Antibody Fv variants against a bacterial acyl dehydratase

Target, bacterial acyl dehydratase: MPVEKPKYYFEDFQAGDRFVSPRRTIGVADISLFAGLSGDYNPIHTDAVFAEESSFGQRIAHGVLGLSVLTGLMTRTGVFEAGTIALLGIEEWRFKAPVFDGDTVHVVIDIEETRLASDGQRGILKRRVSLVNQRGEVCQTGVLPLLMKCRPGAEV

Starting Fv (heavy chain H: and light chain L:, each numbered sequentially): VH: EVQLVQSGAEVKKPGSSVKVSCKASGGTISTYIISWVRQAPGQGLEWMGGIIPIFDSINYAQKFQGRVTITADESTSTAYMELSSLRSEDTAVYYCARSTFGKSKKNSDSWGQGTLVTVSS VL: NFMLTQPHSVSESPGKTVTISCTRSSGDIELSGVYWYQQRPGSAPTTVIYRNTDRASGVPDRFSGSIDSSSNSASLTISGLKTEDEADYYCQSYDGPDYTVVFGGGTKLTVL

Nothing was measured in a lab; the structures and the effect of each change were all computational predictions.

The first variant, L:Ser32Asn, replaced a CDR-L1 serine that had no consistent contact with the target. Its predicted affinity exceeded that of the starting design, and it became the reference on which later variants were built. L:Asn32 grazed target Arg135, and H:Lys103 came to rest against target Gln58. The longer polar side chain may have reached a surface that serine could not.

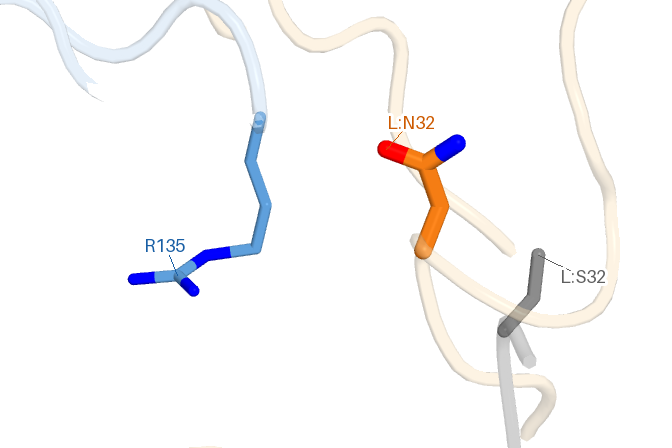
L:Ser32Asn near target Arg135, with the old side chain in gray, the new one in orange and the target in blue. The close-ups each come from a single predicted structure, whose polar contacts are dashed; the text follows the consensus of the predictions, so the two can differ.

H:Ser104Tyr changed a CDR-H3 serine that lightly touched the target loop from Ser54 to Gly57. The variant was expected to fall far short of the reference in binding. It could not be placed reliably on the target, perhaps because an aromatic ring needed more room than this loop allowed.

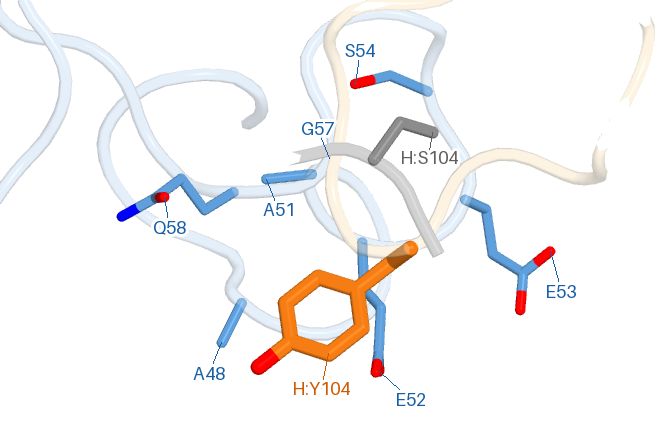
H:Ser104Tyr overlaid on the earlier pose, near target Glu52, Ser54 and Gly57.

In CDR-H2, H:Ser57Tyr replaced a serine that lay against target Lys96 and hydrogen-bonded to its backbone. With this change, predicted binding was much poorer. No dependable pose emerged. Tyrosine probably held its hydroxyl too far out to keep the backbone bond.

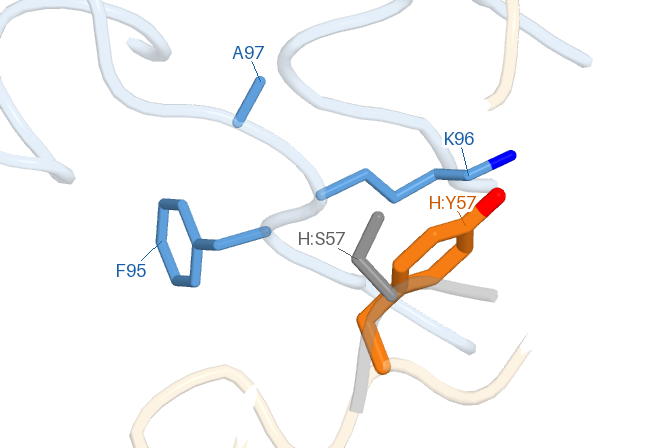
H:Ser57Tyr with target Phe95, Lys96 and Ala97.

H:Phe55Leu altered a CDR-H2 residue whose ring covered target Phe95, Lys96, Ala97 and Pro98 and whose backbone hydrogen-bonded to Arg94. The modelled affinity trailed that of the reference by a wide margin. The new contacts were uncertain, but hydrophobicity alone apparently could not replace the broad, flat ring.

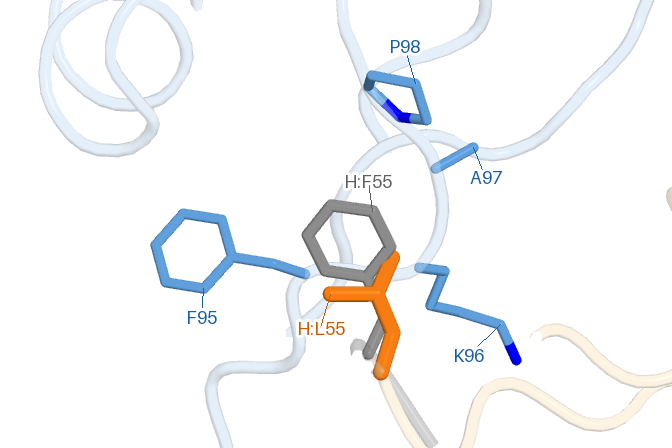
H:Phe55Leu beside target Phe95 to Pro98.

H:Thr100Leu replaced a CDR-H3 threonine that sat against target Ser55. Given this change, the variant was expected to bind far less well than the reference. No clear binding geometry was found. Leucine may have been too large to fit beside the target serine.

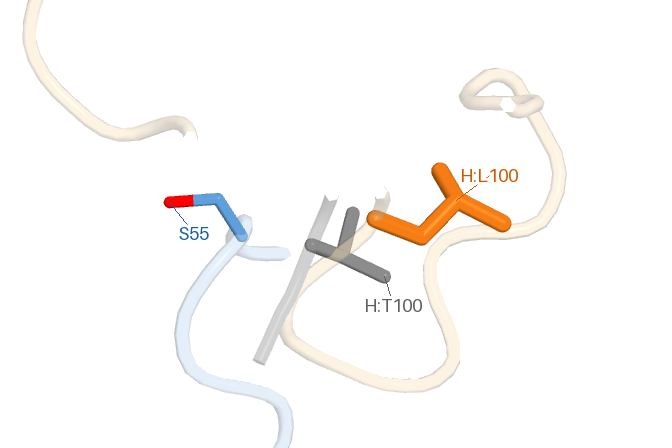
H:Thr100Leu overlaid on the earlier pose, with target Ser55.

H:Thr100Gln put a polar amide at the same contact with target Ser55. Binding was again predicted to be much poorer, and the pose was unresolved. Since polar and nonpolar replacements fared alike, the compact, branched shape of threonine was probably what mattered.

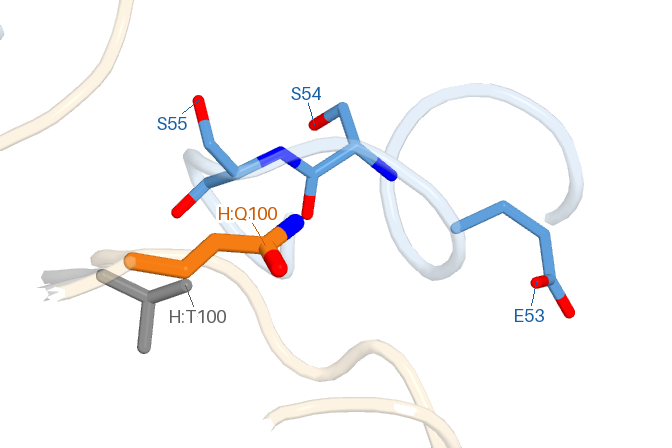
H:Thr100Gln overlaid on the earlier pose, with target Glu53, Ser54 and Ser55.

H:Lys103Asn shortened the CDR-H3 side chain that leaned on target Gln58 and removed its charge. The computed affinity lay far below that of the reference. Without a trustworthy pose, lost packing, lost charge and an altered loop shape could not be told apart as causes.

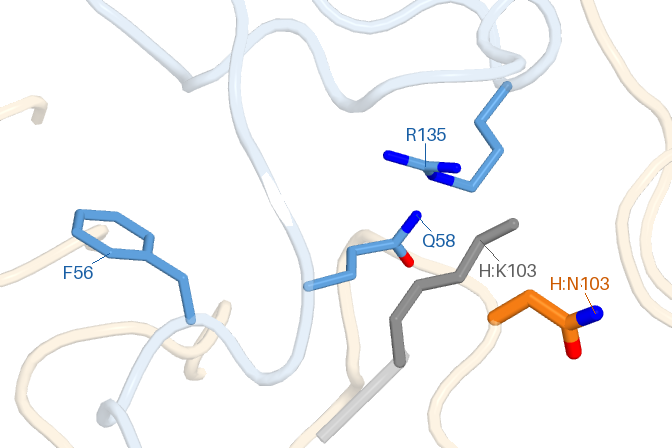
H:Lys103Asn with target Phe56, Gln58 and Arg135.

H:Lys106His/L:Leu31Trp/L:Pro97Asp changed three loops together. H:Lys106 in CDR-H3 had rested on target Glu53, L:Leu31 in CDR-L1 had grazed Arg135, and L:Pro97 in CDR-L3 had brushed Arg135 and Gly136. The variant was expected to fall far behind the reference in binding, and its placement was uncertain. Losing a positive charge beside a glutamate or adding a bulky tryptophan could have hurt, but no change was tested alone.

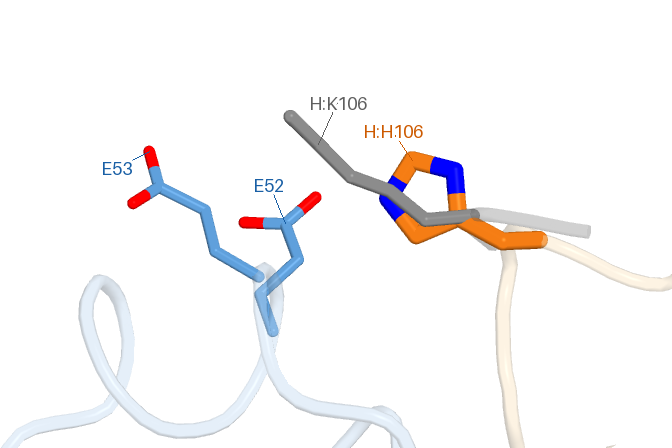
H:Lys106His with target Glu52 and Glu53.

H:Lys103Pro exchanged the lysine lying against target Gln58 for a rigid ring. With proline there, predicted binding was far poorer. No reliable contacts could be read. Proline restricts the backbone and lacks an amide hydrogen, either of which may have disturbed this part of CDR-H3.

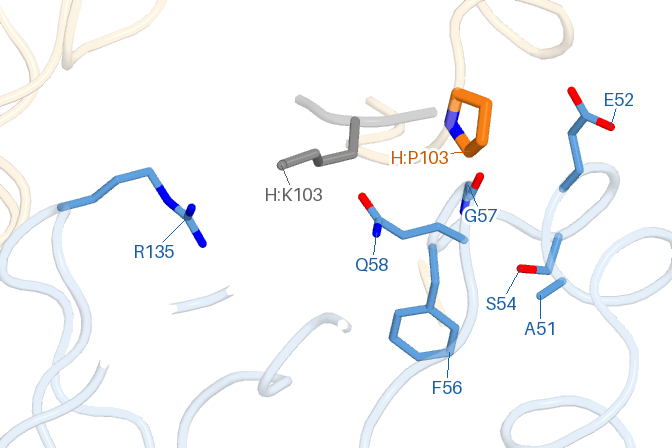
H:Lys103Pro overlaid on the earlier pose, near target Phe56, Gly57 and Gln58.

H:Ile52Val/H:Ser104Gly/L:Gly96Ala involved residues with only glancing contacts: H:Ile52 in CDR-H2 with target Lys96, H:Ser104 with target Ser54 to Gly57, and L:Gly96 in CDR-L3 with target Arg135 to Glu137. The predicted affinity greatly trailed that of the reference, and no pose was convincing. Adding one glycine and removing another could have reshaped the loops, although the effects could not be separated.

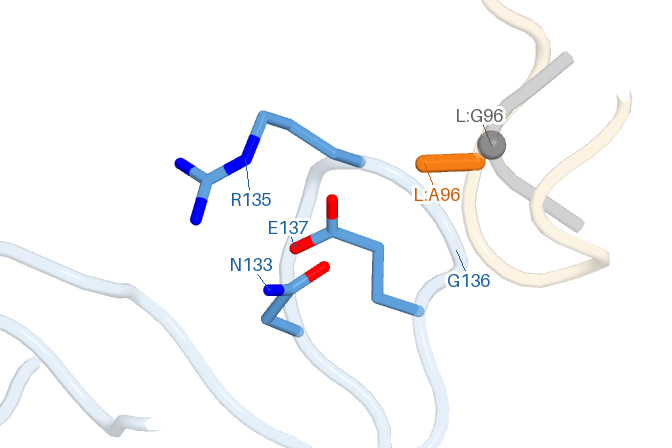
L:Gly96Ala overlaid on the earlier pose, near target Arg135, Gly136 and Glu137.

H:Phe55Val put a small branched side chain in place of the ring spanning target Phe95 to Pro98. The variant was expected to bind far more weakly than the reference. As with leucine, the complex was poorly defined, supporting the idea that this patch needed a large aromatic face.

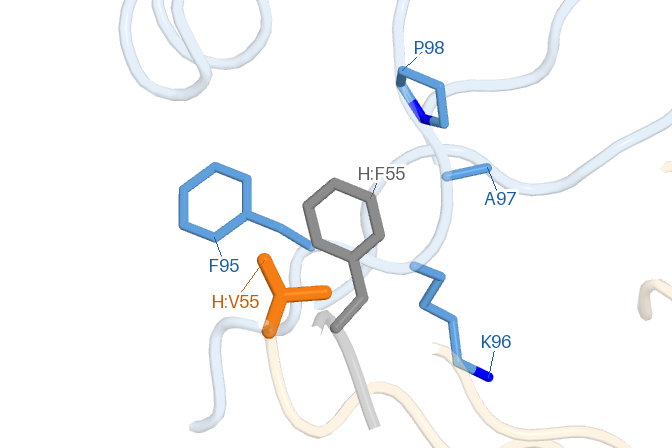
H:Phe55Val beside target Phe95 to Pro98.

H:Phe55Glu/H:Lys103Asn/H:Lys106Asn removed that same ring along with the lysines touching target Gln58 and Glu53. With these changes, modelled binding was much poorer, and the Fv had no dependable position. H:Lys103Asn and loss of the ring had each been costly alone, so little could be inferred about H:Lys106Asn.

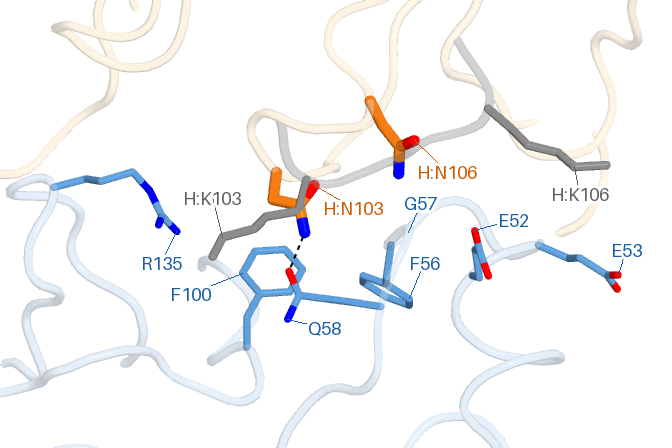
H:Lys103Asn/H:Lys106Asn near target Glu52, Glu53, Phe56 and Gln58.

H:Ser57Ile/H:Phe101Trp/H:Ser104Leu enlarged three side chains. H:Phe101 in CDR-H3 had nestled against target Phe56, Pro98 and Phe100 and shared a backbone hydrogen bond with Ser55. H:Ser57 had bonded to target Lys96, and H:Ser104 had skimmed Ser54 to Gly57. The computed affinity was far below that of the reference. No pose was reliable; crowding and the loss of two hydroxyls were both plausible causes.

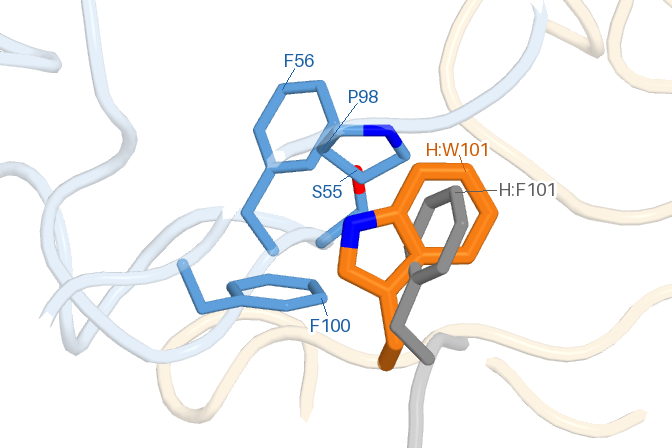
H:Phe101Trp overlaid on the earlier pose, with target Ser55, Phe56, Pro98 and Phe100.

H:Ser57Asn/H:Lys103Gly/L:Pro97Leu changed the serine bonded to target Lys96, the lysine against target Gln58 and the proline brushing target Arg135 and Gly136. The variant was expected to surpass the reference in binding and became the new reference. H:Asn57 kept the Lys96 contacts, the H:Gly103 backbone hydrogen-bonded to Gln58, and L:Leu97 bonded backbone to backbone with Gly136. Nearby, H:Ser104 bonded to the backbone of target Phe56, H:Lys105 settled against Gln58, and H:Lys106 traded its packing against Glu53 for a bond to that residue's backbone. H:Thr31 and H:Phe101 lost their backbone bonds to target Ser55. Glycine may have let CDR-H3 refit, and leucine supplied an amide hydrogen that proline lacks, but no single change could be credited.

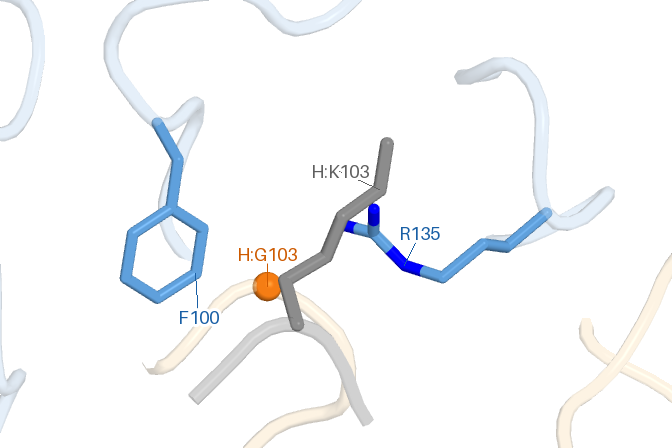
H:Lys103Gly with target Phe100 and Arg135, the old binder overlaid on the new pose.

H:Gly102Pro replaced a CDR-H3 glycine in faint contact with target Arg135 and Glu137. With this change, predicted binding was better, and the variant became the reference. The proline touched those residues just as lightly. Elsewhere, H:Thr31 regained its backbone bond to target Ser55, H:Thr100 pressed against Ser55, and H:Ser104 against Phe56. H:Lys106 lost a bond to the backbone of target Ser54, and L:Tyr94 lost its contacts with Glu137. Proline probably acted indirectly, by stiffening the loop in a useful shape.

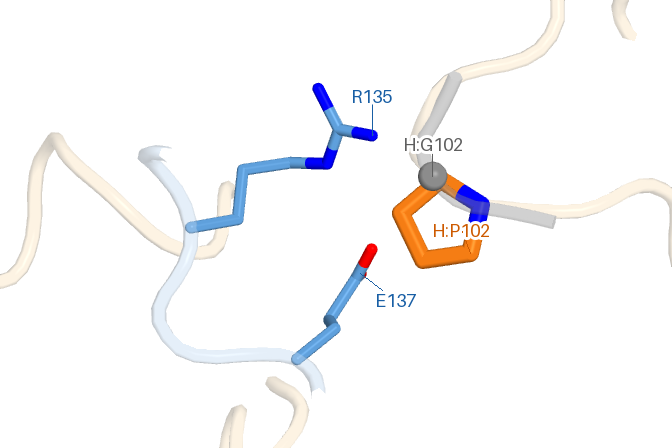
H:Gly102Pro with target Arg135 and Glu137.

H:Asp56Asn/H:Asn57Lys/H:Pro102Asp altered a CDR-H2 aspartate grazing target Arg94, the asparagine bonded to target Lys96 and the proline near target Arg135 and Glu137. The predicted affinity trailed that of the reference by a large margin. H:Asn56 made no lasting contact, H:Lys57 still lay against Lys96 but lost the hydrogen bond, and H:Asp102 sat close to the similarly charged Glu137. H:Phe55 also lost its bond to Arg94, and H:Thr100 and H:Ser104 their packing against Ser55 and Phe56. Charge repulsion and a looser loop may both have contributed.

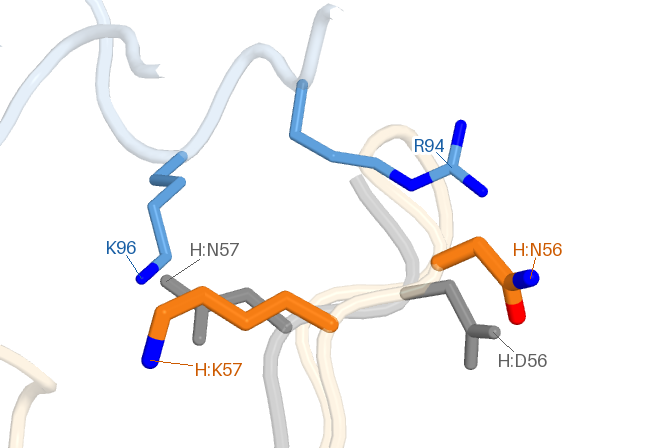
H:Asp56Asn/H:Asn57Lys with target Arg94 and Lys96.

The best design carried H:Ser57Asn/H:Gly102Pro/H:Lys103Gly/L:Ser32Asn/L:Pro97Leu and was predicted to bind far better than the start, with a confidently modelled interface.

Final Fv: VH: EVQLVQSGAEVKKPGSSVKVSCKASGGTISTYIISWVRQAPGQGLEWMGGIIPIFDNINYAQKFQGRVTITADESTSTAYMELSSLRSEDTAVYYCARSTFPGSKKNSDSWGQGTLVTVSS VL: NFMLTQPHSVSESPGKTVTISCTRSSGDIELNGVYWYQQRPGSAPTTVIYRNTDRASGVPDRFSGSIDSSSNSASLTISGLKTEDEADYYCQSYDGLDYTVVFGGGTKLTVL

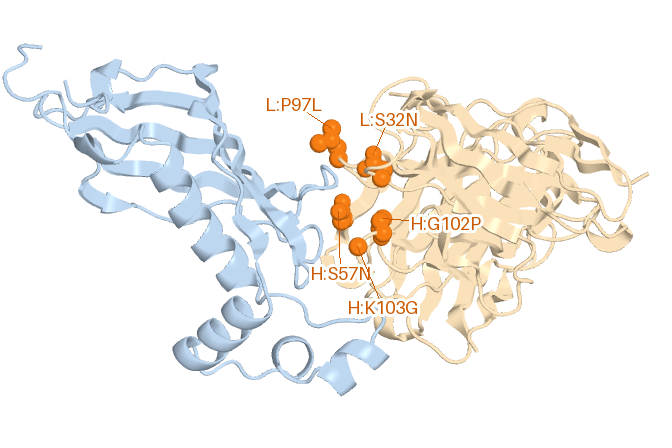
The final complex, with the target in pale blue, the binder in pale orange and side chains that differ from the start as orange spheres.

Overall, the predictions favored two phenylalanine anchors, H:Phe55 across target Phe95 to Pro98 and H:Phe101 against target Phe56, Pro98 and Phe100, though only the first was varied alone. Around them they favored compact polar residues: H:Asn57 at the backbone of target Lys96, and H:Thr100 and H:Ser104 at the target loop bearing Ser55 and Phe56, which the unvaried H:Thr31, H:Tyr32 and H:Lys105 also held. CDR-H3 fared best with rigid H:Pro102 followed by flexible H:Gly103, and with H:Lys106 kept beside target Glu53. The light chain held target Arg135 to Glu137 mainly by hydrogen bonds from L:Asn32, L:Tyr99 and the backbones of L:Gly96 and L:Leu97. The predictions disfavored losing the ring at H:55, larger replacements for H:Thr100, bulky residues at H:57 or H:104, and asparagine or proline at H:103. Less certainly, they also disfavored like charges beside target Lys96 and Glu137.